Designing a minibinder against a DjlA N-terminal domain-containing protein

The target, a bacterial co-chaperone DjlA N-terminal domain-containing protein: MYALRLEPEFINNLTPEGRRWLARAVVNMINIDGKLDPNEMPYMHDAVILIDEMERTELLENAQKRKYMDLPNLTTDRKYVGELLYYFASIVAADSKISPSEVEFLKALGAKLGLPEQAVQDALDWTTKYLELQKIRLDSEIELANISPLYQTVESKLHEIDAQRK

The starting binder, of 84 residues: RFFDEIHRAFKAVVAEAEAEGVEISPTERRAAEKFDRDFEEKYAEYEASGGEGDEELEDDLYNLAFFAFFGIAVIDDARFKARQ

This is the structural model for those sequences.
């Protein structure tokens, strides 16, 4: 299952401060349980593309000094706080086992976004349902990919034959 | 376990980037080679301890694995941009 992704258009709409905040938040999430998981590599890619080379160097150095970097309240980019919350909620929801550490991270993140705790729970509930529907769609796409490219041609010829006999 | 997988992935990503003609500067290459030696040294020390490395050794291994994880993402971004 795939979490929600950061679209290039969304990234371009964030201020530099918002991009740095977001990259730091993502790295904090990756480090939350003290284990690195290859399934978290897409989130590391997201963090890296948000910021420039100098900012990447600073982020790496800071994360190596302290696995949980201080994350300030987000005071910029206020019209995007919902999209930010749902991005992280989708990552937590995509984990096959939603850990207490991930839920605590998401609640703390919501507070830094200035959002009520119920908004966090609603986002987690919604993204869980969204990922379930995504799975249904992906399963259907796999089934449809097994349909012969010639199906319509054969069906069309059968209709012609039936019409001629009538 | 996961440390060995990350180390192999990092080496593979560096090799793939070079095969694709993505520039790896001499400085970046030396850093990658130093990382490889440091990782192998610390991992061998960890295995020699029976997997009970002290807190400092485990922290060193985590930091090396994190460097690889971060480095893979940076190199993959460079590969993506080169394909544009």

The site on the target was largely helical. It combined nonpolar side chains (V27, I30, M41, M44, V48, L59, L60) with polar ones (N31, H45, R56, Q64) and a loop running from G34 to D37. The binder faced it mainly with helix 3. Every structure and binding outcome described here was computed, not measured. Each mutant was made from, and compared with, the best design so far, called the working design.

1. F67V presumably made the binder inferior to the working design in predicted binding. Binder F67, on helix 3, had rested against target L60, whereas valine touched Q64 instead. The shorter side chain apparently gave up a useful nonpolar contact, so F67 stayed.

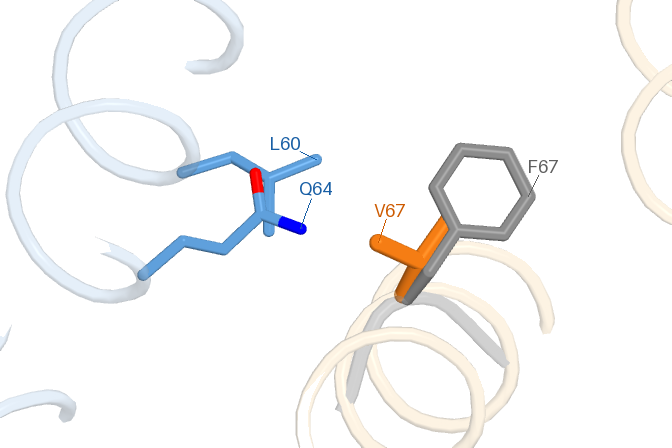
F67V near target L60 and Q64, with the old side chain in gray, the new one in orange and target residues in blue. In every panel, a dashed line is a polar contact in that particular model; the discussion ignores those that don't recur across predictions.

2. With F70Y, contact with the target was expected to weaken sharply. Binder F70 had nestled among target M44, V48, R56, L59 and L60, but the mutant could not be placed reliably. Tyrosine adds only a hydroxyl, which this mostly nonpolar pocket may have had no room or hydrogen-bond partner for.

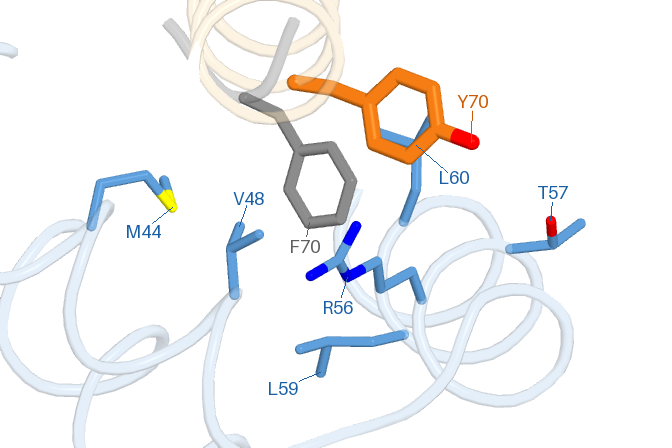
F70Y laid onto the earlier design's pose, with target M44, V48, R56, L59 and L60.

3. What Y62K did to predicted binding was reduce it greatly. Binder Y62 had hydrogen-bonded to target N31 and lain along G34, K35 and L36; with lysine, the binding mode became uncertain. A flexible, positive chain was probably a poor substitute for a flat ring beside target K35.

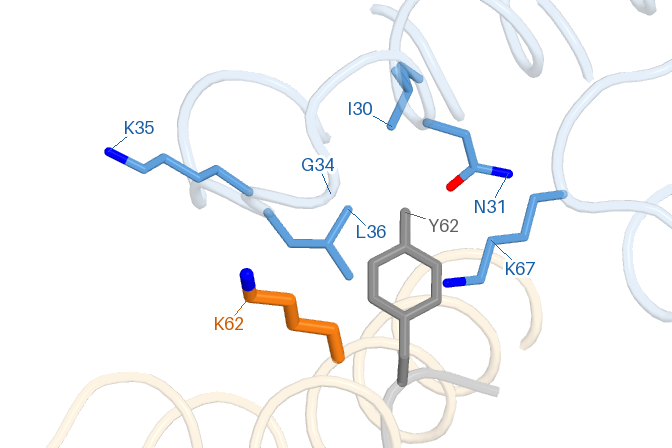
Y62K with target N31, G34, K35, L36 and K67.

4. Against the target, I72N was predicted to perform far worse than the working design. Both isoleucine and asparagine at this helix 3 position touched target M41, so the contacts alone did not explain the drop. A polar amide may have suited the methionine poorly.

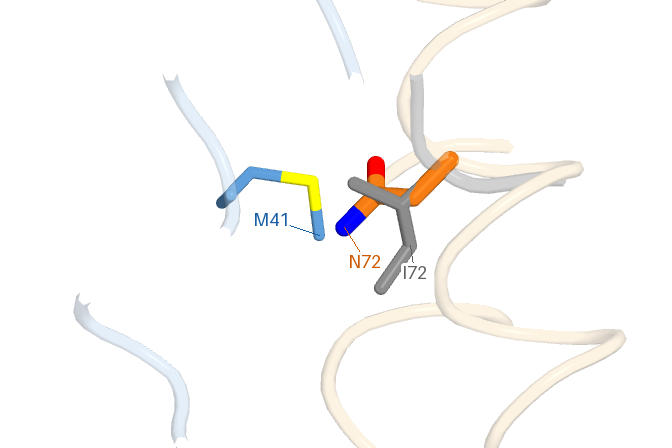
I72N beside target M41.

5. In modelled binding, I72T made the binder superior to the working design. Threonine kept the contact with target M41, and binder E5 gained one with target P38. Threonine is smaller than isoleucine but retains its beta branch and a methyl group, which perhaps let the binder settle closer. I72T was carried forward.

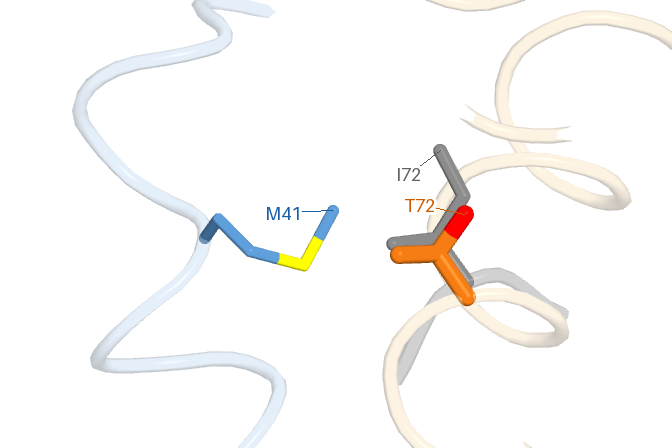
I72T beside target M41.

6. With R1L, contact with the target was expected to persist about unchanged. Neither side chain at the binder's N-terminus engaged the target steadily, which probably explained the indifference. Binder D77 lost its contact with target I49 at no evident cost. The working design kept R1.

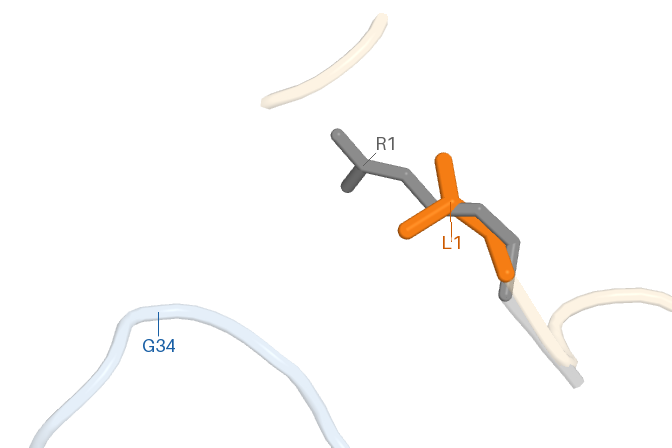
R1L with target G34.

7. The computed effect of F69R was to reduce binding severely. Binder F69 had sat among target D37, P38, E40, M41 and M44, and the arginine mutant found no dependable position. Although the acidic neighbors might seem to invite a positive charge, the ring's fit against proline and the methionines probably mattered more.

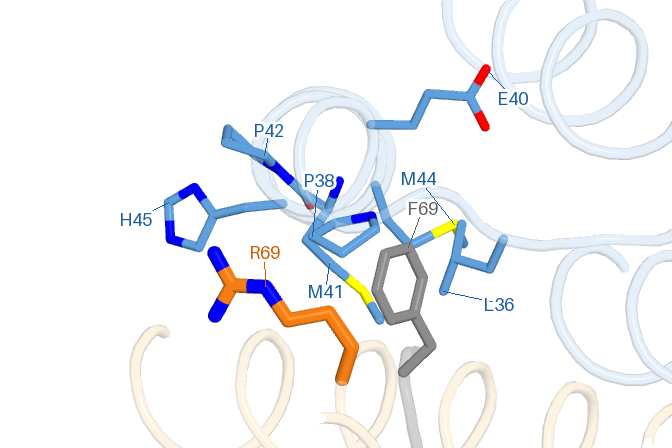
F69R with target L36, P38, E40, M41 and M44.

8. T72S performed far worse than the working design in the predictions. Serine only grazed target M41 and H45, and the contact between binder E5 and target P38 disappeared. Serine is threonine without its methyl group. Together with I72N, this suggested that position 72 needed a branched side chain presenting nonpolar carbon to M41.

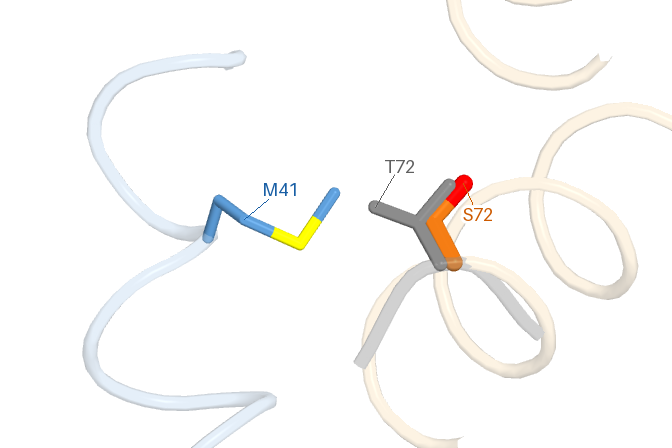
T72S beside target M41.

9. For binding the target, A9M was predicted to make the binder superior to the working design. Alanine on helix 1 had made no steady contact, while methionine reached target M41. The added nonpolar contact apparently outweighed the loss of those between binder F2 and target P38, and binder D77 and target I49. A9M joined I72T in the working design.

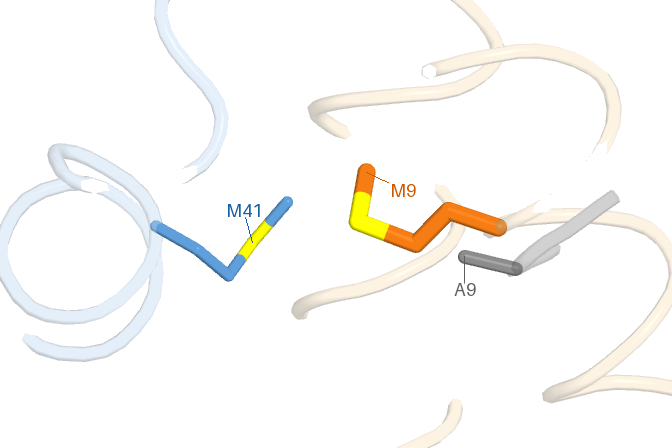
A9M beside target M41.

10. When Y62R was applied, modelled contact with the target weakened greatly. Tyrosine's hydrogen bond to target N31 and its close fit along the loop were lost, and arginine merely brushed G34 and K67. Binder E28 no longer lay near the like-charged target E53, but this did not rescue the mutant. As with lysine, a long cation seemed unable to replace the ring between target K35 and K67.

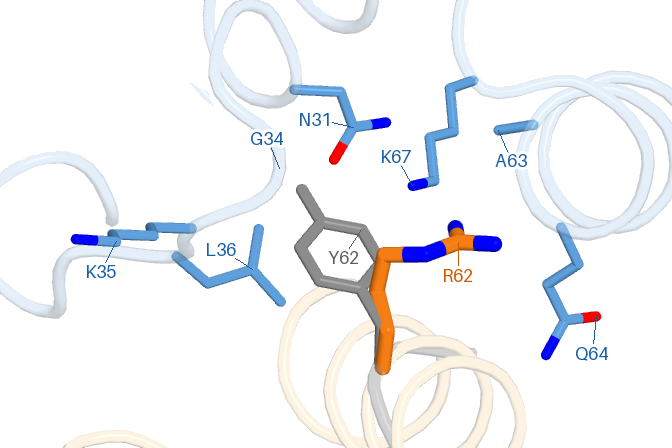
Y62R with target N31, G34, K35, L36 and K67.

11. F66I cut predicted binding by a wide margin. Binder F66 had filled a hollow lined by target V27, N31, L36, M44, L60 and A63, whereas isoleucine reached only L36 and Q64. Binder N63 gained a contact with Q64, but binder F2 lost target K35 and binder D76 lost target H45. Being nonpolar was apparently not enough without the ring's size and shape.

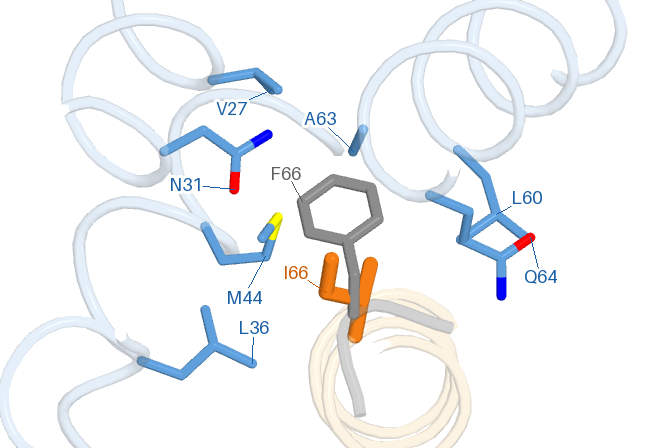
F66I with target V27, N31, L36, M44, L60, A63 and Q64.

12. Against the target, F2N was computed to perform on par with the working design. Binder F2, on helix 1, had leaned on target K35 and L36. Asparagine instead hydrogen-bonded to the L36 backbone and touched P38, seemingly an even exchange. The working design kept F2.

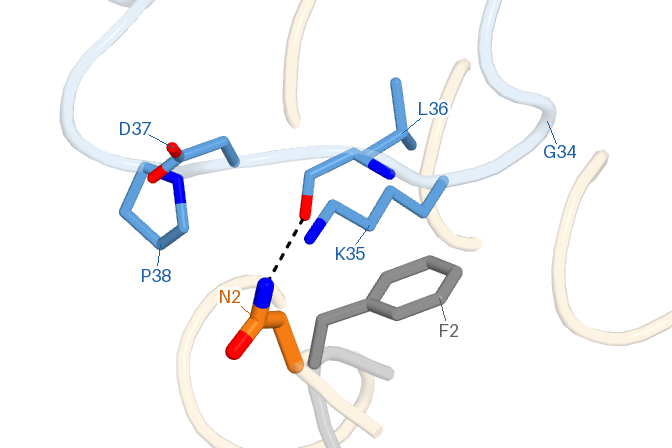
F2N with target K35, L36, D37 and P38.

13. In predicted binding, F70V left the binder far inferior to the working design. The mutant had no reliable placement, and valine was probably too short to fill the pocket between target M44, V48 and L60. With tyrosine also disfavored, this pocket appeared to require both bulk and an entirely nonpolar side chain.

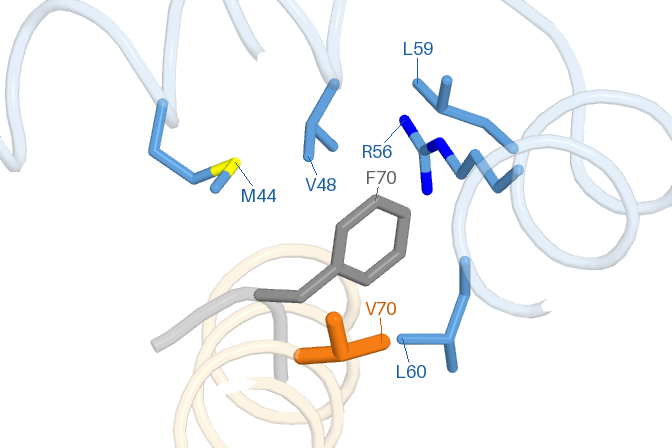
F70V laid onto the earlier design's pose, with target M44, V48, R56, L59 and L60.

14. With D76P, contact with the target was expected to weaken drastically. Binder D76 had rested against target H45 and hydrogen-bonded to it, while the mutant's position was unresolved. Proline cannot make that side-chain bond and also tends to disrupt helices, so either effect could have been responsible.

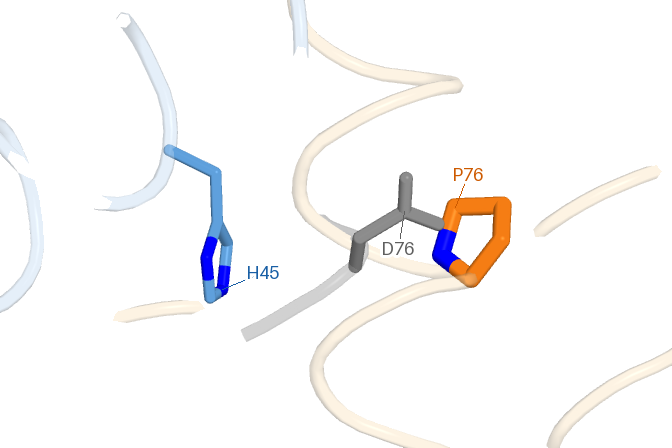
D76P beside target H45.

15. What F69N did to computed binding was reduce it steeply. Binder F69 had contacted target I30, D37, P38, E40, M41 and M44, and with asparagine no convincing complex emerged. A small neutral amide fared poorly, as the long cation had, pointing again to a need for a broad nonpolar surface.

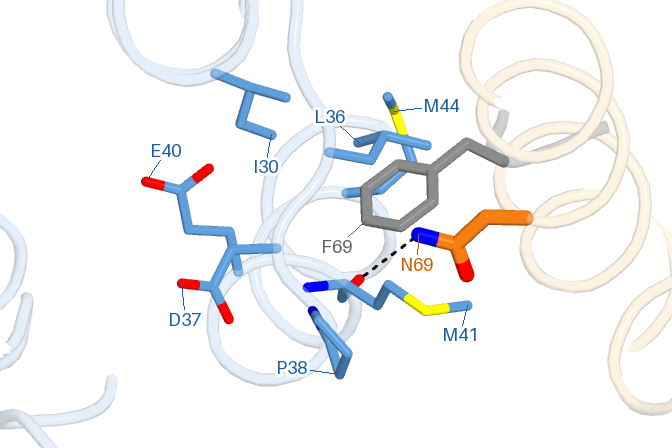
F69N with target I30, D37, P38, E40, M41 and M44.

The best design overall carried A9M+I72T, had a confidently modelled interface and was predicted to bind better than the start.

Its sequence: RFFDEIHRMFKAVVAEAEAEGVEISPTERRAAEKFDRDFEEKYAEYEASGGEGDEELEDDLYNLAFFAFFGTAVIDDARFKARQ

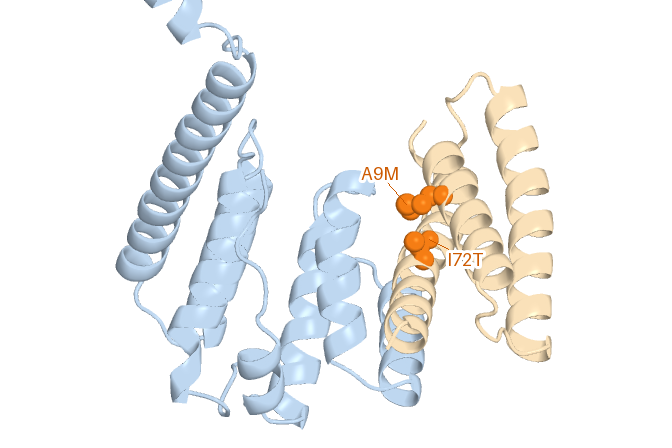
The final complex, with the target in pale blue, the binder in pale orange and the side chains that differ from the start as orange spheres.

The predictions favored an aromatic face on binder helix 3. Phenylalanine suited position 66 in the hollow by target V27 and L36, position 69 against P38 and the methionines, and position 70 by V48 and L59, with F67 adding support at L60. Tyrosine at 62 supplied both a ring for the target loop and a hydrogen bond to N31. Target M41 was best served by threonine at binder position 72 and methionine at 9.

Around this core, binder D76 hydrogen-bonded to target H45, and binder D59 and D77 formed salt bridges with target K67 and R56, although the value of those bridges was untested. Binder positions 1 and 2 tolerated the edits tried. The predictions argued against shrinking the core rings, placing a positive charge at 62 or 69, adding a hydroxyl at 70, using serine or asparagine at 72, and putting proline at 76.